# Mutating an antibody Fv against an Empedobacter protein

The target was an RNA polymerase alpha subunit C-terminal domain-containing protein from Empedobacter.

Target sequence: MKNNKIHSSSLSTKAKNTLSDFYWLTIGGKKIYKEISFSDVEPVNLAQISKLRNVGIITIKELTNFCKENDINYKAYKKPVDNRGRNKKQKQHA

Starting heavy (HC) and light (LC) chains, each numbered sequentially: VH: QVQLVQSGAEVKKPGASVKVSCKASGYTDDYTFIHWVRQAPGQGLEWMGRIVILIGVTKYAPRLQDRVTMTRDTSTSTVYMELSSLRSEDTAVYYCARTNFYIEEYYWGQGTTVTVSS VL: DVVMTQSPLSLPVTLGQPASISCKSSQSLILEDGINFLHWFQQRPGQSPRRLIYKGSKRASGVPDRFSGSGSGTDFTLKISRVEAEDVGVYYCMQDMWEPYTFGQGTRLEIK

Folding the sequences together gives this model.
Amino acid sequence: MKNNKIHSSSLSTKAKNTLSDFYWLTIGGKKIYKEISFSDVEPVNLAQISKLRNVGIITIKELTNFCKENDINYKAYKKPVDNRGRNKKQKQHA
Amino acid sequence: QVQLVQSGAEVKKPGASVKVSCKASGYTDDYTFIHWVRQAPGQGLEWMGRIVILIGVTKYAPRLQDRVTMTRDTSTSTVYMELSSLRSEDTAVYYCARTNFYIEEYYWGQGTTVTVSS
Amino acid sequence: DVVMTQSPLSLPVTLGQPASISCKSSQSLILEDGINFLHWFQQRPGQSPRRLIYKGSKRASGVPDRFSGSGSGTDFTLKISRVEAEDVGVYYCMQDMWEPYTFGQGTRLEIK
């Protein structure tokens, strides 16, 4: 199986950084950034990645589409139903 | 200023479980870890595992993984360590410690004495 | 598991004299880009541990400059240039490169 490196992919800088941060936070490997491959993070756990506060839906959609287009195994993100989460920032003026 | 405050001392019988808490005051981000390290009387330090506080992902020392569970409550910035099927050799001071992947910091809680008496 | 071996285990020192503690690891603690995963902790009597030296040679905040760390690969050294009474305690090396993270057995420093 060919090991493609995350840093050399067509992903955005944000998406690349998200995957390498997730590798270090969860898998706990000690590879330098340039050596982290997609096989190191498969299946790409988008459900867990989406819990990171610095990761938004744009990055999640990019990673999902990239995994589909490149046959990379992933665990899907499912947006939780949460009316409170939608209203937090809107209530700052109250 | 980061401060880690642990729950009080526990006395348990063999076969029971213990759940120790560690409350972190101060800022917590995506890259904050809480580790648990124990020290038996007169002995050295043993790393038990760690949790990424905001997303809840855990890693445990293989010797303990069948008996240890780490959880967190993000609303109170509190981490819990539960050790089941206690034995006399689990008698120790249990420390929580906070680290961060990007920020060079290392803070320790005051320790929680757990005594397992037969 | 990576075995961390400290020597000596007991270190009586005269006030004002230097002290040196050795730590050897069973595996290299240096990543290919040079990052060092060896750290030193101090535990004073009755206290929680605190970090003295991180990444082999960097002093943690608030640690006096009489403490220094050196070494590479599998051989590491903690030095105290002039021992003071407050330096009494147990010193541990620790590695966080390989899980499970492991500590040395400790070196008890005492004033003779």

All structures and outcomes here were computed, and none was tested experimentally.

## HC Y31D and LC L31T

HC Y31 hydrogen-bonded to target D21 and N54 and lay against L25, while LC L31 touched target K30 and I32. The variant was predicted to fall far short of the starting design. It had no reliable binding pose, and neither smaller, more polar side chain could be blamed alone.

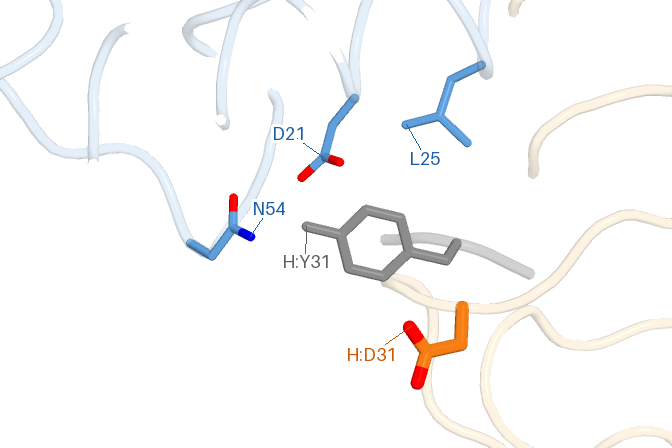
HC Y31D overlaid on the earlier pose, with the old side chain gray, the new one orange and target D21, L25 and N54 blue. Throughout, dashed lines are the polar contacts of just the one model drawn; the text counts only contacts that most of the models share.

## HC T28W/L54D

HC T28 grazed target R53, and HC L54 rested against it. With these mutations, predicted recognition deteriorated sharply, and no convincing complex formed. Aspartate can pair with arginine, but it may have been a poor substitute for leucine's nonpolar surface, or tryptophan may have been too bulky.

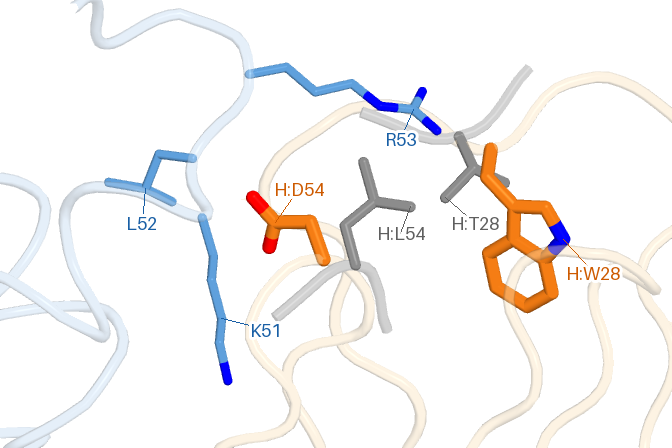
HC T28W/L54D on the earlier pose, beside target K51, L52 and R53.

## HC D30N/R50Q and LC L31E

HC D30 hydrogen-bonded to the target backbone at R53 and N54, as HC R50 did at L25. LC L31 touched target K30 and I32. The mutations greatly weakened predicted binding and left the pose uncertain. Glutamine's shorter reach or a charge beside target I32 could have contributed.

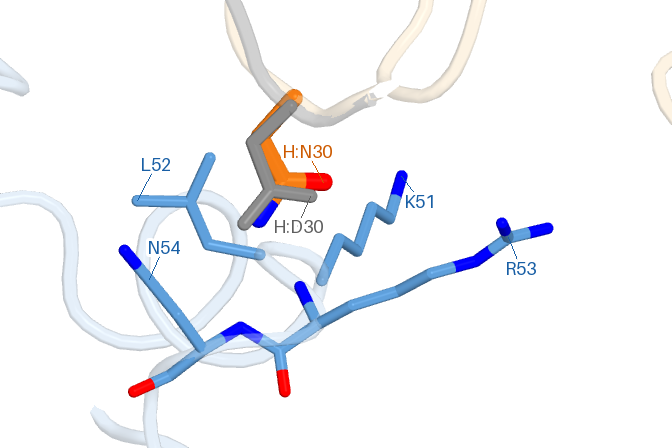
HC D30N on the earlier pose, near target L52, R53 and N54.

## HC F33Y/I55T

HC F33 sat against target L25, and HC I55 against target K51 and L52. In the predictions, this pair badly underperformed the starting design. No dependable pose emerged, but both mutations added hydroxyl groups near target leucines, where burying them may have been costly.

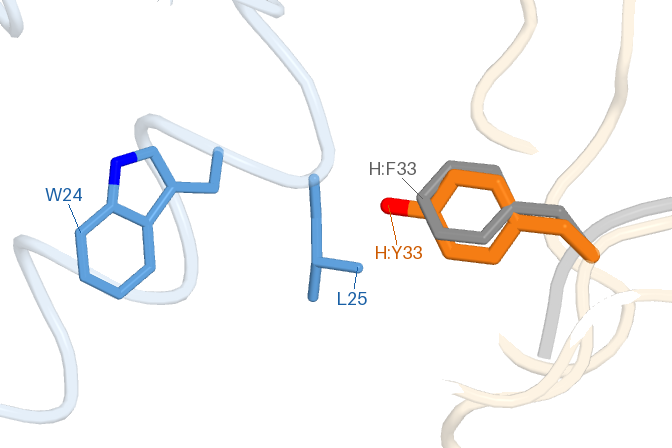
HC F33Y on the earlier pose, beside target W24 and L25.

## LC D33T/D96R

LC D33 touched target I32, and the backbone of LC D96 hydrogen-bonded to target K30. With both replaced, recognition was predicted to continue about unaltered, so the starting design stayed.

LC T33 only brushed target I32 and E35, and LC R96 put a positive charge near target K30. Elsewhere, HC D30 traded other contacts for a salt bridge to target R53, and LC Y101 gained a hydrogen bond to target K30. Gains and losses may have cancelled.

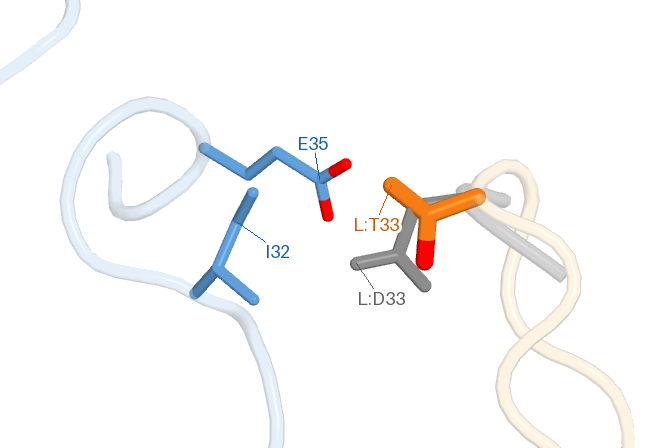
LC D33T near target I32 and E35, with the old binder overlaid on the new pose.

## HC D30N and LC Y101K

HC D30 lay against target L52 and R53, while LC Y101 scarcely reached target K30. The pair improved predicted binding and became the best design so far.

HC N30 kept that packing and the hydrogen bond to the target R53 backbone, suggesting that a neutral amide sufficed. LC K101 made no steady contact. HC Y27 now met target R53 and HC I55 reached target L25, though neither mutation could be credited alone.

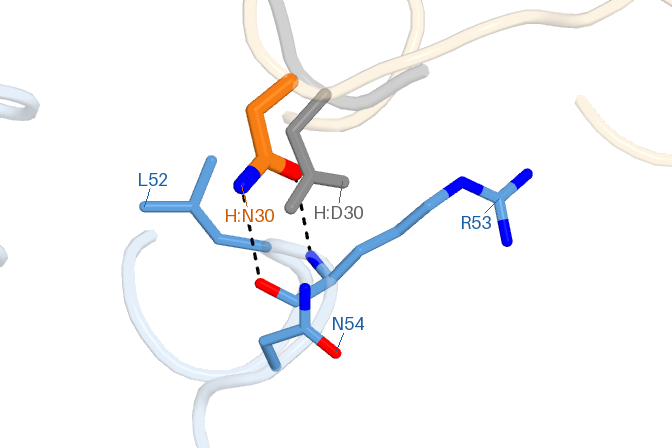
HC D30N beside target L52, R53 and N54.

## HC Y27E and LC M97E/W98Y

HC Y27 leaned on target R53, while LC W98 and, faintly, LC M97 touched target K30. This set was predicted to trail the best design so far by a wide margin, with no credible pose. Placing acids near basic target residues apparently could not make up for altering the aromatic contacts.

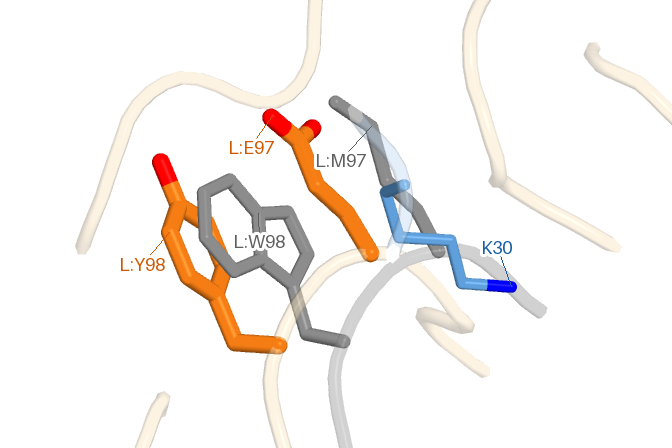
LC M97E/W98Y beside target K30.

## LC L31T/W98H

Both original residues touched target K30, and LC L31 also met target I32. Once they were mutated, predicted recognition deteriorated. Neither replacement held a steady contact, although HC V57 gained one with target Q48. The smaller, more polar side chains probably covered the target's K30 loop less well.

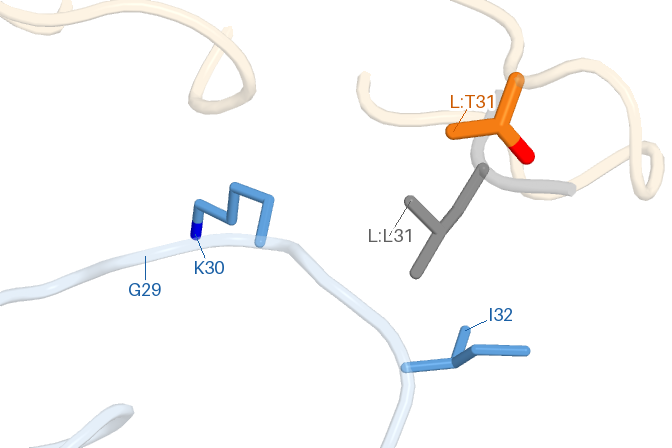
LC L31T near target G29, K30 and I32.

## HC Y31V/R50H

HC Y31 hydrogen-bonded to target D21, and HC R50 to the target backbone at L25 and T26. The pair severely weakened modelled binding and gave no trustworthy pose. Histidine may have been too short for arginine's backbone bonds, but its effect was not isolated.

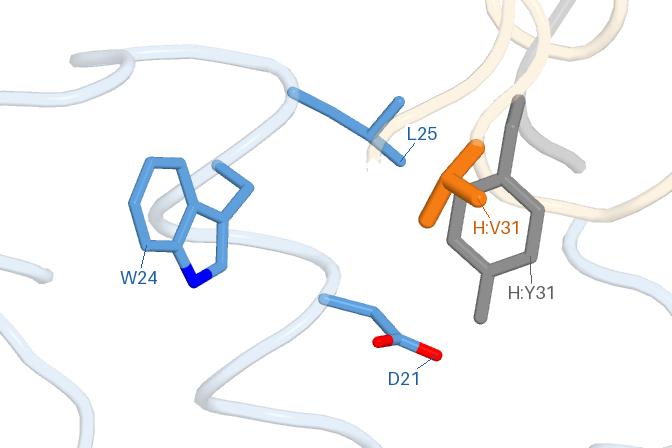
HC Y31V beside target D21, W24 and L25.

## HC Y31I/V57M

HC Y31 engaged target D21, and HC V57 rested on target T26. The variant's computed standing was far below the best design so far. With no settled pose, the cause remained unclear, though the longer methionine might have crowded the target helix.

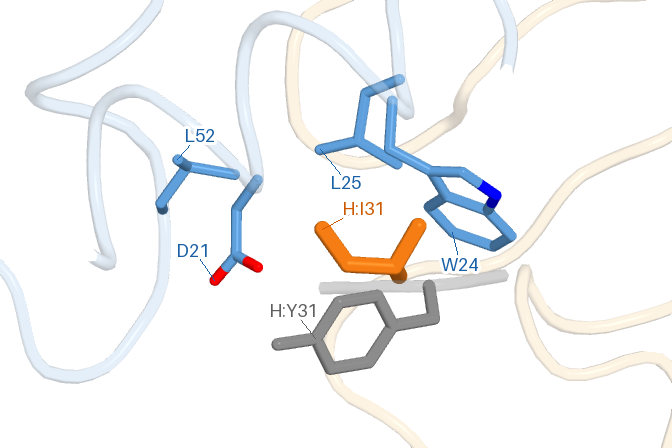
HC Y31I on the earlier pose, near target D21, W24, L25 and L52.

## HC T28E/Y31R/L54Y

Target R53 was held by the backbone of HC T28 and the side chain of HC L54, while HC Y31 bonded to target D21. With all three mutated, predicted recognition fell steeply, and the binder found no reliable placement. Any attraction between HC R31 and target D21 seemed insufficient to carry the set.

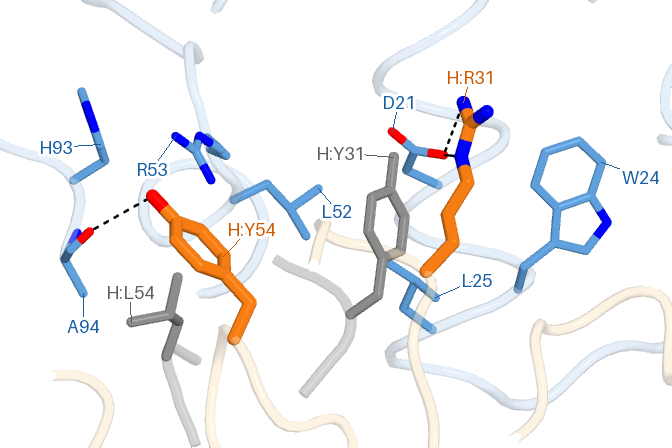
HC Y31R/L54Y with target residues including D21, L25, L52 and R53.

## HC Y27F/F33H/I55V

HC Y27 touched target R53, HC F33 met target L25, and HC I55 spanned target L25, K51 and L52. The mutations greatly weakened predicted binding. The pose was unresolved, but polar histidine and shorter valine plausibly thinned the hydrophobic cover over target L25.

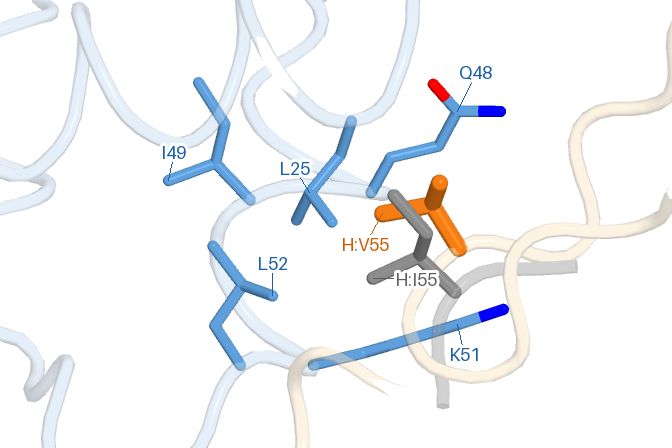
HC I55V on the earlier pose, near target L25, Q48, K51 and L52.

## HC N30D/Y31D and LC W98H

HC N30 contacted target L52 and R53, HC Y31 bonded to target D21, and LC W98 lay against target K30. This set was predicted to do far worse than the best design so far and yielded no convincing complex. Two adjacent new acids, or the smaller LC ring, could have been responsible.

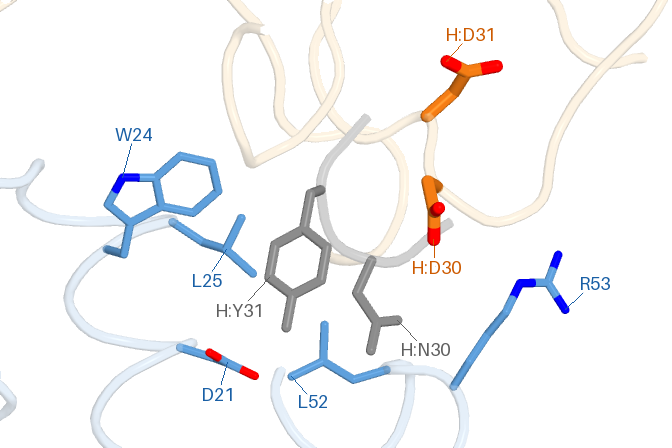
HC N30D/Y31D on the earlier pose, beside target D21, L25, L52 and R53.

## HC N30D/I55L/E104D

HC N30 touched target L52 and R53, HC I55 touched target L25, K51 and L52, and HC E104 had no steady partner. With these mutations, recognition was expected to deteriorate.

HC D30 kept the backbone hydrogen bond, HC L55 touched only target K51, and HC D104 stayed unengaged. Target R53 lost its packing against HC positions 27, 30 and 54 and its bond to HC T28, which may explain the decline.

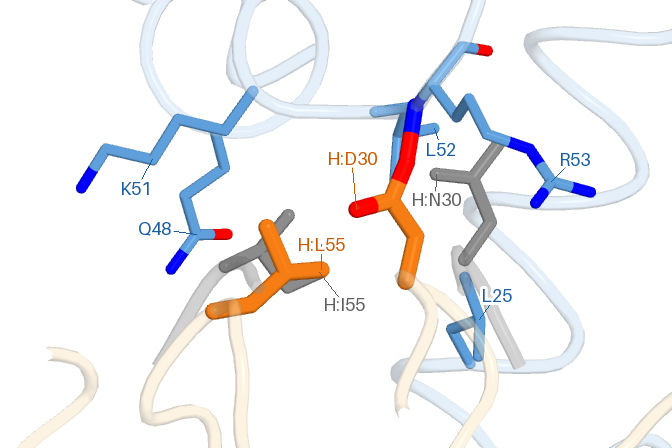
HC N30D/I55L near target L25, K51, L52 and R53.

## HC I55T/V57T and LC L31W

HC I55 and V57 together covered target L25, T26, K51 and L52, while LC L31 met target K30 and I32. The mutations sharply weakened computed binding, leaving no dependable pose. Two threonines may have made the HC patch too polar, or tryptophan may have crowded the target loop.

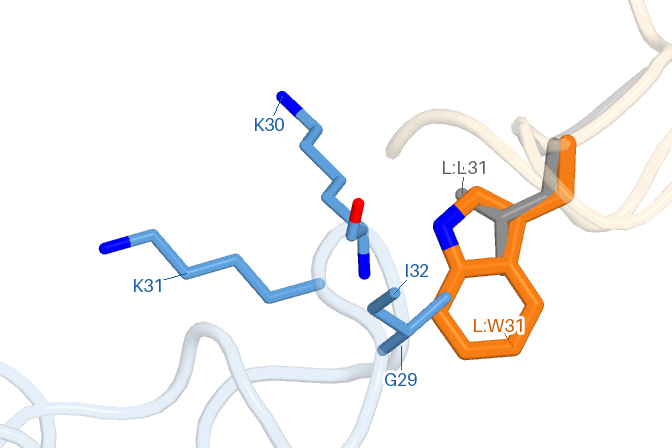
LC L31W on the earlier pose, beside target G29, K30, K31 and I32.

## HC L54V/I55L and LC E32S

HC L54 rested on target R53, HC I55 spanned target L25, K51 and L52, and LC E32 grazed target I32. The variant was predicted to outperform the best design so far and replaced it.

HC V54 only skimmed target K51 and L52, while HC L55 kept all three of isoleucine's partners. LC S32 hydrogen-bonded to target E35, and target K30 exchanged contact with LC W98 for LC F37 and D96. Swapping an acid for a neutral donor near target E35 plausibly helped, although the mutations were not separated.

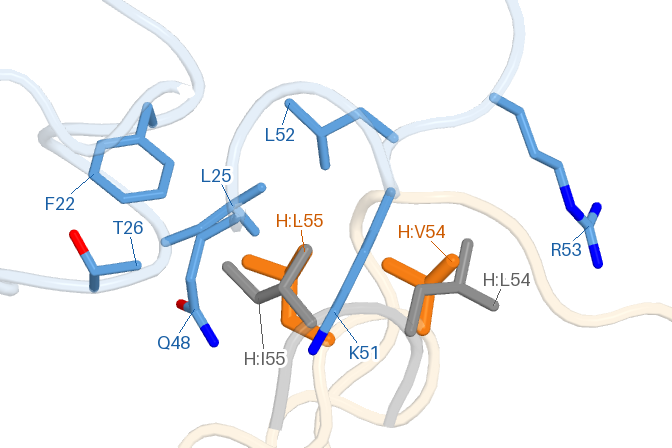
HC L54V/I55L with target residues including F22, L25, K51, L52 and R53.

## HC Y31D and LC F37Y

HC Y31 hydrogen-bonded to target D21 and touched L25, while LC F37 lay against target K30. With both mutated, predicted recognition improved, and the pair was kept.

LC Y37 stayed against target K30, HC D31 only brushed target L25, and HC L55 lost contact with target K51. These contacts did not explain the gain. HC Y31 was evidently dispensable here, so earlier losses involving HC Y31D may have reflected the accompanying mutations or the surrounding sequence.

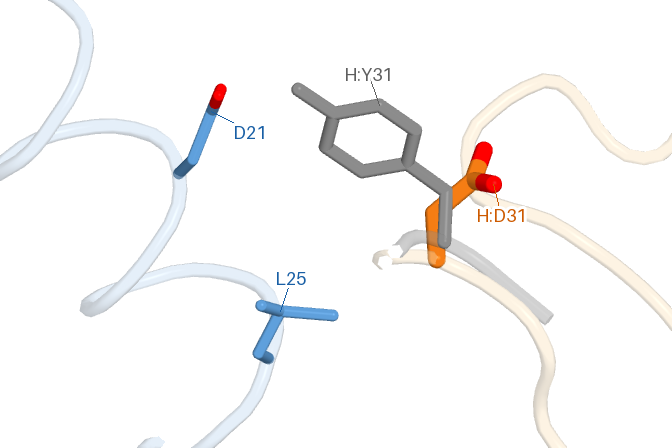
HC Y31D beside target D21 and L25.

## HC D30N/Y31D/L54V/I55L and LC E32S/F37Y/Y101K

The best design overall carried these seven mutations: VH: QVQLVQSGAEVKKPGASVKVSCKASGYTDNDTFIHWVRQAPGQGLEWMGRIVIVLGVTKYAPRLQDRVTMTRDTSTSTVYMELSSLRSEDTAVYYCARTNFYIEEYYWGQGTTVTVSS VL: DVVMTQSPLSLPVTLGQPASISCKSSQSLILSDGINYLHWFQQRPGQSPRRLIYKGSKRASGVPDRFSGSGSGTDFTLKISRVEAEDVGVYYCMQDMWEPKTFGQGTRLEIK

It was predicted to bind far better than the starting design, with moderate confidence in the modelled interface.

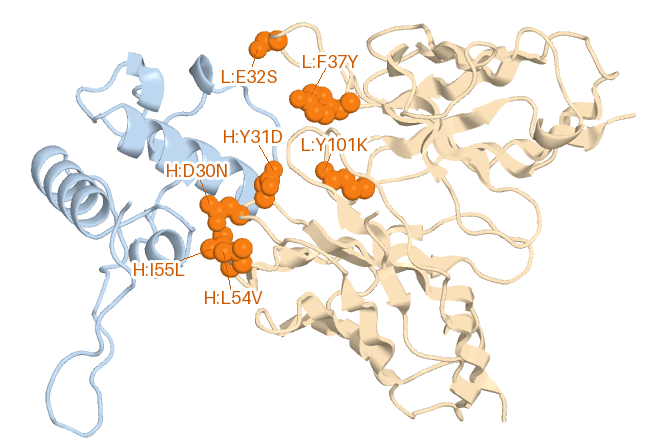
The final complex, with the target pale blue, the binder pale orange and the mutated side chains as orange spheres.

## What this target wants from a binder

The predictions favored hydrophobic cover around target L25 and L52. HC F33, V52, L55 and F101 surrounded target L25, with HC V54 against target L52 and HC V57 against target T26. HC L55 also reached target F22, Q48 and L52, while HC F101 extended to target D21 and W24.

Around that patch, they favored hydrogen-bond donors: asparagine at HC 30 for the target R53 backbone, arginine at HC 50 for the target T26 backbone, and serine at LC 32 for target E35. The target's K30 and I32 loop was best served by packing, from leucine at LC 31, an aromatic ring at LC 37 and methionine at LC 97.

The predictions disfavored variants that made HC 33, 54 or 55 more polar, shortened HC R50 or replaced LC L31. Adding opposite charges near target R53 or K30 was no shortcut either. Because every variant combined mutations, these preferences were inferences about residues in context.